# Nanobody variants against a GIY-YIG nuclease family protein

The target was a GIY-YIG nuclease family protein.

Target sequence: MVYYVYILQCSDNSLYTGITTDLKRRISEHNHSEKGAKYTKIRRPVRLVYNEEHTDRSSASKREYEIKKLSRSEKLKIIKRRVDEI

Starting nanobody, numbered sequentially along the chain: EVQLVESGGGVVQPGGSLRLSCAASGFTLSSYIMYWYRQAAGIERELIASIFPNGTTSYVDSVKGRFTISRDNSENTMYLQMNSLRAEDTGLYYCAAQRITLRGSFAFYWGQGTLVTVSS

The two are predicted to dock like this:
């Protein structure tokens, strides 16, 4: 089972971090569904700017926690590194 | 190759309307998440509207009710209908496309932008 740790850019340019097993579904939920997070519902539209794969939920949860503690500048650095690798 | 070409920008009076087009080539537009951004001078690009493959849309509050994103799959083209335009809507408007694969990889593509000027 693949878990994705992801970052969304919101309409106010703030960044949201989450975990999911299905990126397409979750991003759609953030944009259009009552199942979206409270934070992103009031900041729609949102778009995916970063993700990384994990093979188990424990490692994904640890990574999500680490990313949530980062400053905006630090998050932007990992987002830029991902873009450069693509 | 993937290309996105915006058109339809111009000069309009406050209260006026414009329809922007984003012609896509190199991919099937309806299989991508499509976006409109705008950029006023001296400001970061702002994501203002999105349309998902299933046709559902989202808008930032400042354009909700005035702007409508749509697409025509037979023309492989996305549109932004802009009504009740205001001076603060002035800027470069970009379309963008994002594909997210089942394996979580993604690519993001930009158009070159079309200028909208709202002035009295």
């Amino acid at each position: 089972m693949v878990y994705y740790v992801y970052i969304l850019q919101c309409s106010d340019n703030s960044l949201y971090t989450g975990i999911t097993t299905d990126l397409k579904r979750r991003i759609s939920e953030h944009n259009h569904s009552e199942k979206g997070a409270k934070y992103t519902k009031i900041r729609r539209p949102v778009r995916l700017v970063y993700n990384e794969e994990h093979t188990d939920r424990s490692s994904a949860s640890k990574r999500e926690y680490e990313i949530k503690k980062l400053s905006r500048s630090e998050k932007l650095k990992i987002i830029k590194r991902r873009v450069d690798e693509i | 190759e993937v290309q996105l070409v915006e058109s339809g920008g111009g000069v309009v009076q406050p209260g006026g309307s414009l329809r922007l087009s984003c012609a896509a080539s190199g991919f099937t537009l309806s299989s991508y998440i499509m976006y409109w951004y705008r950029q006023a001078a001296g400001i970061e690009r702002e994501l203002i509207a999105s349309i998902f493959p299933n046709g559902t849309t989202s808008y930032v509050d400042s354009v909700k009710g005035r702007f409508t994103i749509s697409r025509d799959n037979s023309e492989n083209t996305m549109y932004l209908q802009m009504n009740s335009l205001r001076a603060e809507d002035t800027g470069l408007y970009y379309c963008a496309a994002q594909r997210i694969t089942l394996r979580g990889s993604f690519a993001f593509y930009w158009g070159q932008g079309t200028l909208v000027t709202v002035s009295s």

All structures and binding outcomes here were predicted by computation, and none was measured.

1. The S58D+F106L variant was predicted to bind less well than the starting nanobody, which served as the reference. In CDR2, S58 had hydrogen-bonded to the backbone of target N31 and rested against P45, while F106 in CDR3 had covered target strand residues L48 and Y50. The variant could not be placed reliably, and the effects of the added charge and the lost ring could not be separated.

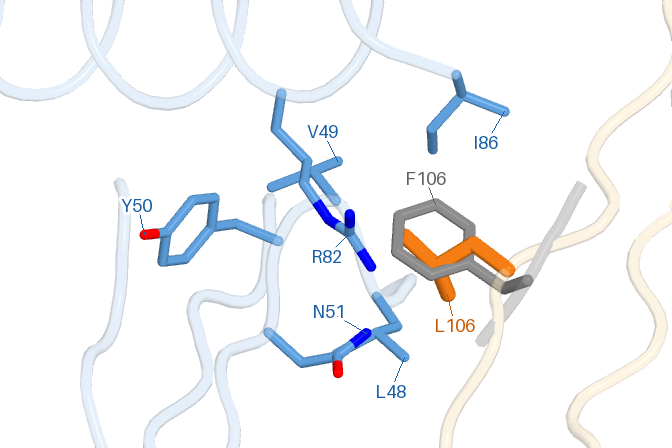
F106L is shown near target L48, V49 and Y50, with the old side chain gray, the new one orange and target residues blue. These views use one predicted model apiece and draw its polar contacts as dashes; the description keeps to bonds found in a majority of the models.

2. Under F52S, predicted binding was better. The CDR2 phenylalanine had lain against target helix residues I27, S28, N31 and H32, whereas serine only grazed H32. Binder R45 gained a backbone hydrogen bond to target N13, but the contacts did not clearly explain why giving up the ring helped. This design became the reference.

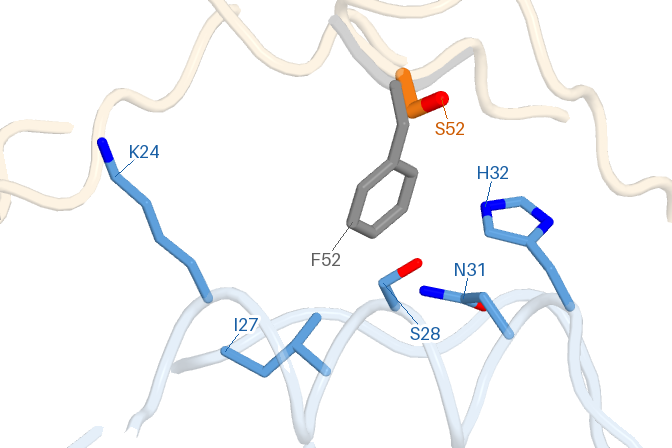
F52S is shown beside target I27, S28, N31 and H32.

3. With S52R+T57R, affinity was expected to fall sharply. Both CDR2 residues had only brushed target H32, and no dependable binding arrangement emerged for the variant. Two long, positively charged side chains may have been hard to accommodate beside the target helix.

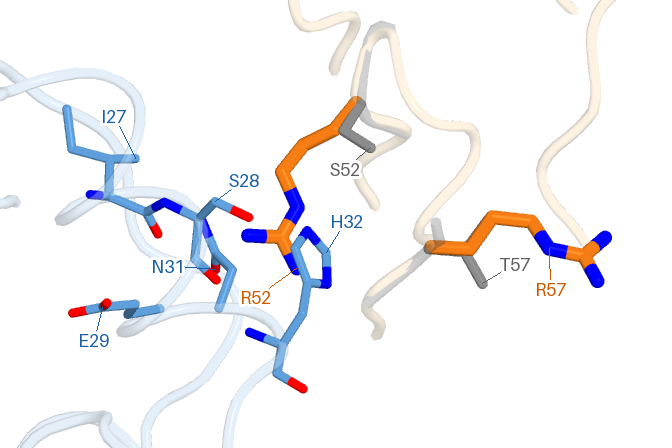
S52R+T57R is overlaid on the earlier pose near target S28, E29, N31 and H32.

4. T57R alone was thought to leave the binder less able to bind. Arginine, like threonine, made only glancing contact with target H32. Binder Q98 gained packing against target L48, and binder F106 against target I86, so the contacts offered no explanation for the decline.

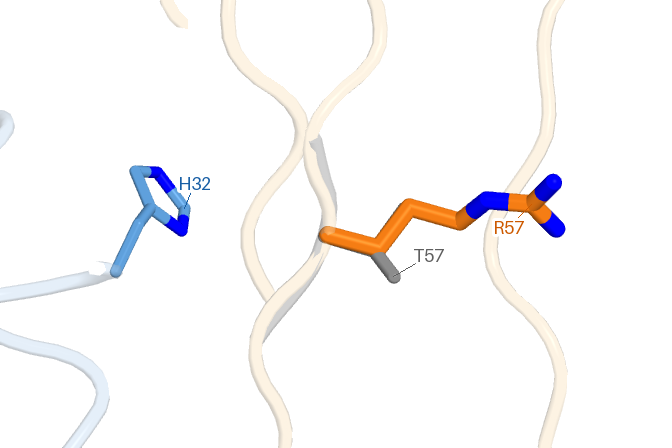
T57R is shown beside target H32.

5. Under T57N+T101Y, modelled binding was much worse. T57 had skirted target H32, and T101 in CDR3 had held no consistent contact. The variant's position on the target was uncertain. A bulky tyrosine might have disturbed CDR3, although neither change was tested alone.

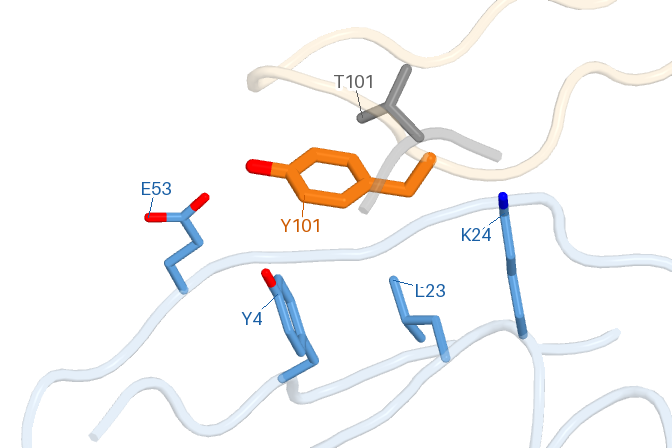
T101Y is overlaid on the earlier pose near target Y4, L23, K24 and E53.

6. With Y35Q in CDR1, predicted affinity dropped steeply. The tyrosine had packed against R47 on a target strand, and the glutamine variant gave no reliable complex. An aromatic ring offers arginine a broad, flat surface, which a flexible amide probably could not replace.

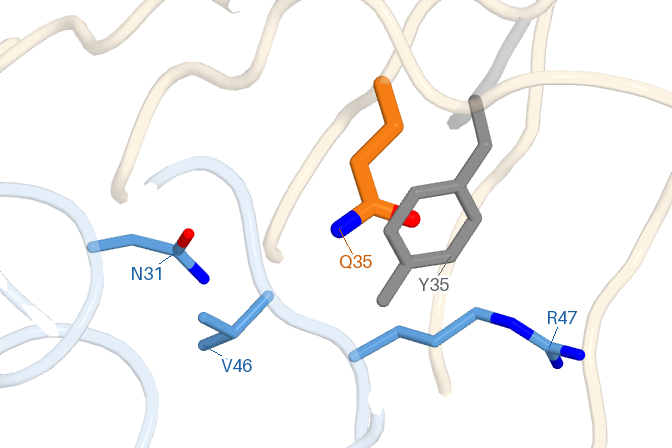
Y35Q is shown near target N31, V46 and R47.

7. The F108H variant was predicted to be far less able to bind. F108 in CDR3 had also leaned on target R47, and with histidine the binder found no convincing placement. The smaller, more polar ring may have made a poorer packing partner for the arginine.

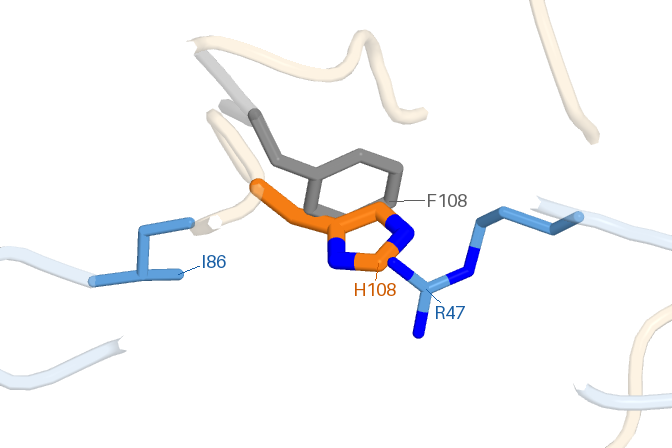
F108H is overlaid on the earlier pose beside target R47 and I86.

8. Under G104W, computed binding was much worse. This CDR3 glycine had made a backbone hydrogen bond to target strand residue N51. The variant's contacts could not be established. Glycine permits close backbone approach and unusual turns, either of which a large indole could have prevented.

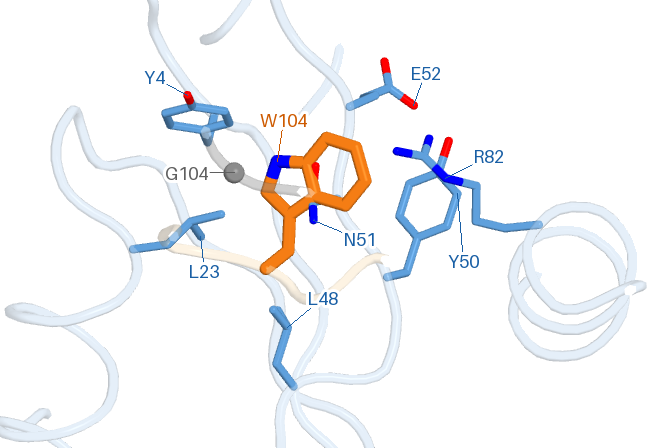
G104W is overlaid on the earlier pose near target Y4, Y50, N51 and E52.

9. With S58R+I100L, affinity was expected to fall a long way. S58 had rested on target P45, while I100 in CDR3 had packed against target L23, K24 and L48 and made a backbone hydrogen bond to K24. No trustworthy complex was obtained. Arginine's bulk and charge, leucine's different branching, or both could have spoiled the fit.

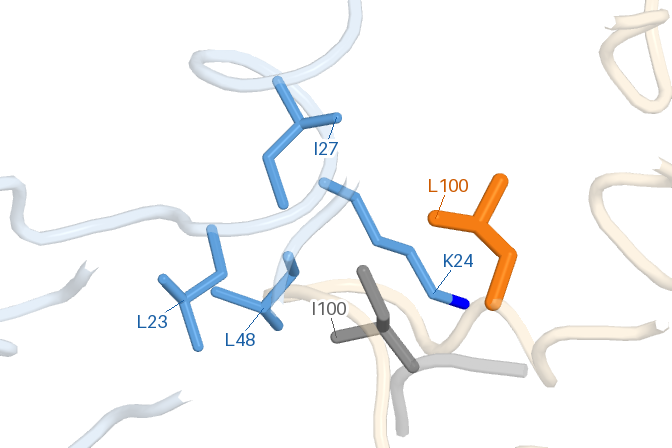
I100L is overlaid on the earlier pose among target L23, K24, I27 and L48.

10. The F108W variant was thought to bind far more weakly. Phenylalanine had lain against target R47, but the tryptophan variant could not be positioned with confidence. Taken with F108H, this suggested that an aromatic ring was not enough, and that the site suited phenylalanine's particular size and nonpolar face.

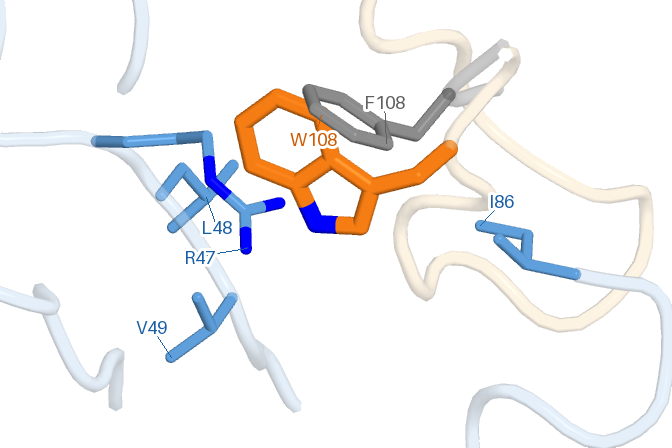
F108W is overlaid on the earlier pose near target R47, L48, V49 and I86.

11. Under I100Q+F108I, predicted binding was far worse. The changes put a polar amide where I100 had met target L23, K24 and L48, and removed the ring that had met target R47. The resulting interface was unresolved. Either change could have weakened CDR3 packing, and their shares of the loss were unknown.

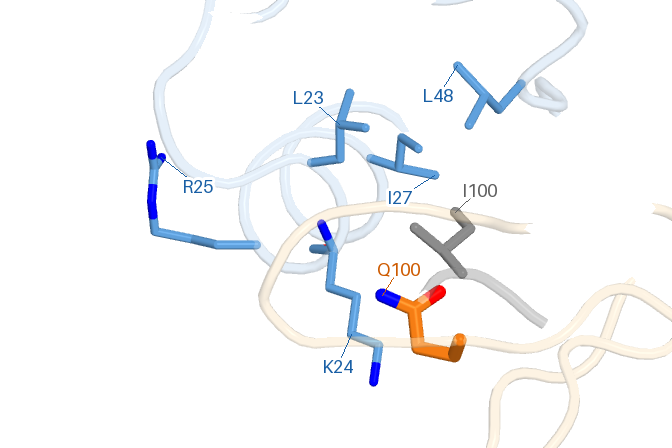
I100Q is overlaid on the earlier pose among target L23, K24, I27 and L48.

12. With T56E in CDR2, affinity was predicted to rise. Both threonine and glutamate packed against target H32, so no new partner accounted for the gain. A longer side chain ending in a carboxylate may have better complemented the histidine, which can donate a hydrogen bond or carry a positive charge. The reference now carried F52S+T56E.

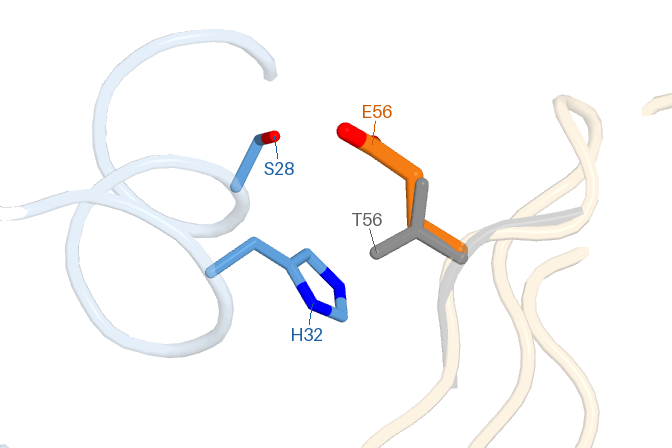
T56E is shown beside target S28 and H32.

13. Y35Q, repeated on the new reference, was thought to leave the binder much less able to bind. This time glutamine did pack against target R47, and binder L47, S50 and F106 gained packing with target R47, P45 and N51, respectively. Simply touching the arginine appeared insufficient, which supported a role for the tyrosine ring itself.

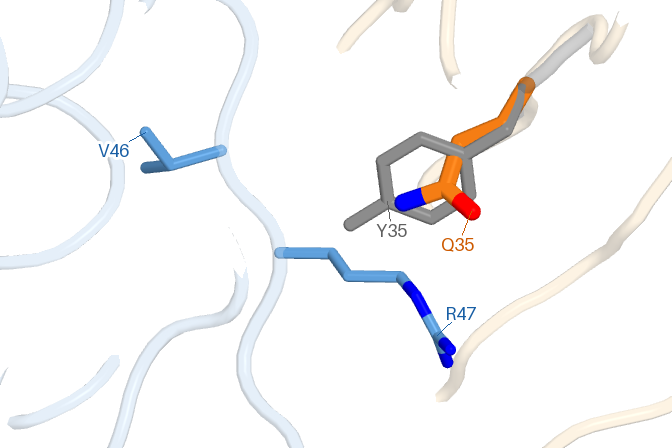
Y35Q is shown beside target V46 and R47.

14. Under L102F+R103L, modelled binding was much worse. In CDR3, L102 had lightly touched target Y4, and R103 had made a backbone hydrogen bond to it. The variant had no well-defined placement. Added bulk and lost charge might have shifted the loop away from this target strand, but neither change was isolated.

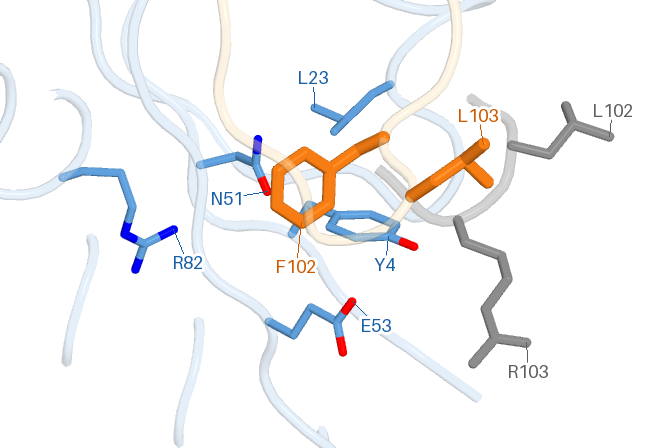
L102F+R103L is overlaid on the earlier pose near target Y4, N51 and E53.

15. With E56S, affinity was expected to fall. Serine still lay against target H32, but binder framework residue E44 lost its packing with target N13. Glutamate had now ranked above both serine and threonine, consistent with a benefit from its reach or negative charge. The reference kept E56.

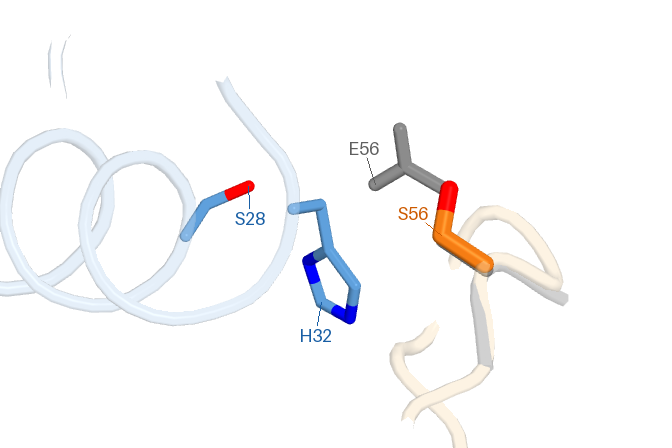
E56S is shown beside target S28 and H32.

16. The S58D variant was predicted to bind far less well. Serine had sat against P45 in a target loop, and aspartate left the complex without a reliable arrangement. A carboxylate is costly to shield from water, and proline offers it no compensating partner. That could have explained the loss, and it fitted the earlier designs that put a charge at binder position 58.

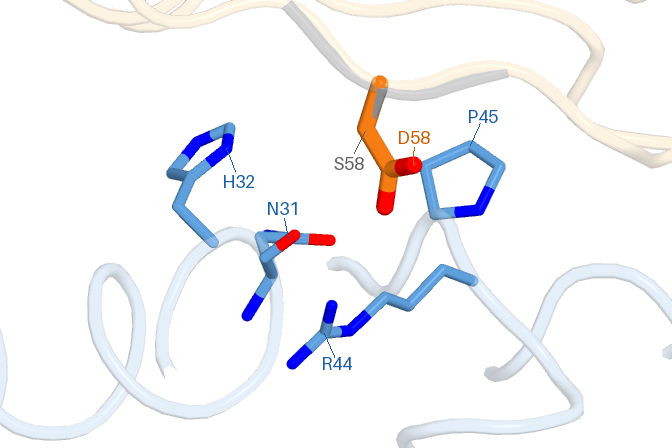
S58D is overlaid on the earlier pose near target N31, H32, R44 and P45.

17. Under S52F+T101G, computed binding was better. Where serine had only grazed target H32, the restored phenylalanine covered I27, S28, N31 and H32. Binder E56 gained a hydrogen bond to target H32, while binder R103 lost its backbone hydrogen bond to target Y4. G101, like threonine, had no consistent contact, though it may have let CDR3 settle differently. Since removing F52 had helped earlier, its value may have depended on its surroundings, or glycine may have supplied the gain. Both changes entered the reference.

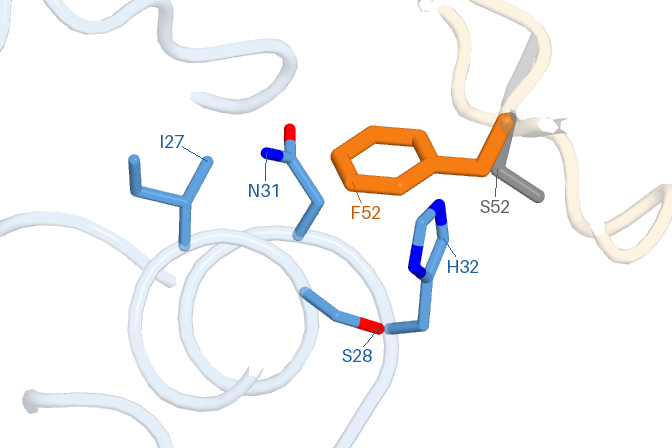
S52F is shown beside target I27, S28, N31 and H32.

18. With I100D+R103Q, predicted affinity fell sharply. I100 had packed against target K24 and L48, with a backbone hydrogen bond to K24, and R103 in this reference had formed a salt bridge with target E53. The variant could not be placed securely. Putting a charge beside a leucine and removing an ion pair were both plausible costs.

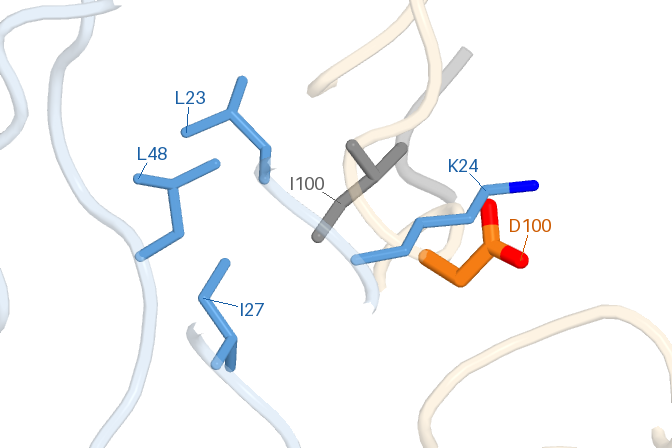
I100D is overlaid on the earlier pose among target L23, K24, I27 and L48.

Design 17 was the best overall, with a confidently modelled interface and far better predicted binding than the start. Because position 52 had returned to phenylalanine, its net changes were T56E+T101G.

Final sequence: EVQLVESGGGVVQPGGSLRLSCAASGFTLSSYIMYWYRQAAGIERELIASIFPNGETSYVDSVKGRFTISRDNSENTMYLQMNSLRAEDTGLYYCAAQRIGLRGSFAFYWGQGTLVTVSS

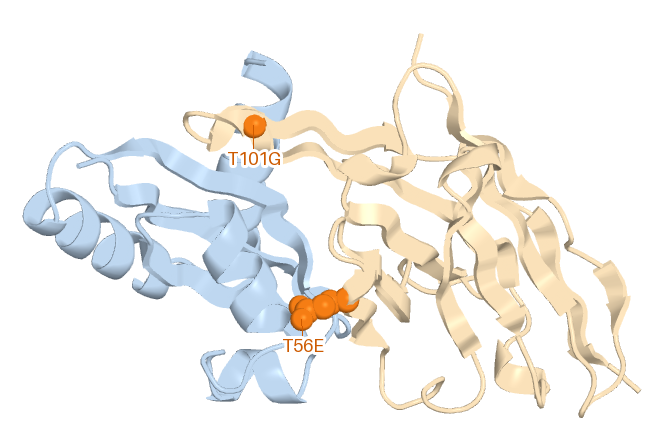
The final complex is shown with the target pale blue, the binder pale orange and the side chains that differed from the start as orange spheres.

The predictions favored aromatic packing around target R47, specifically from binder Y35 and F108, alongside a hydrogen bond from binder Y37. In CDR3 they favored keeping hydrophobic I100 against target K24 and L48, aromatic F106 over target L48 to Y50, small G104 beside target N51, and positive R103 near target E53. The evidence for I100, R103 and F106 came only from paired changes. Binder E44, R45, L47, V60 and Q98 also contacted the target but were never varied.

In CDR2, the predictions favored glutamate at 56 beside target H32, threonine at 57, and a small, neutral serine at 58 against target P45. Position 52 was less settled: serine was preferred at first, while phenylalanine did well together with E56 and G101. The changes to avoid, on these predictions, were glutamine at binder position 35, arginine at 57, aspartate at 58, tryptophan at 104, and a smaller or larger ring at 108.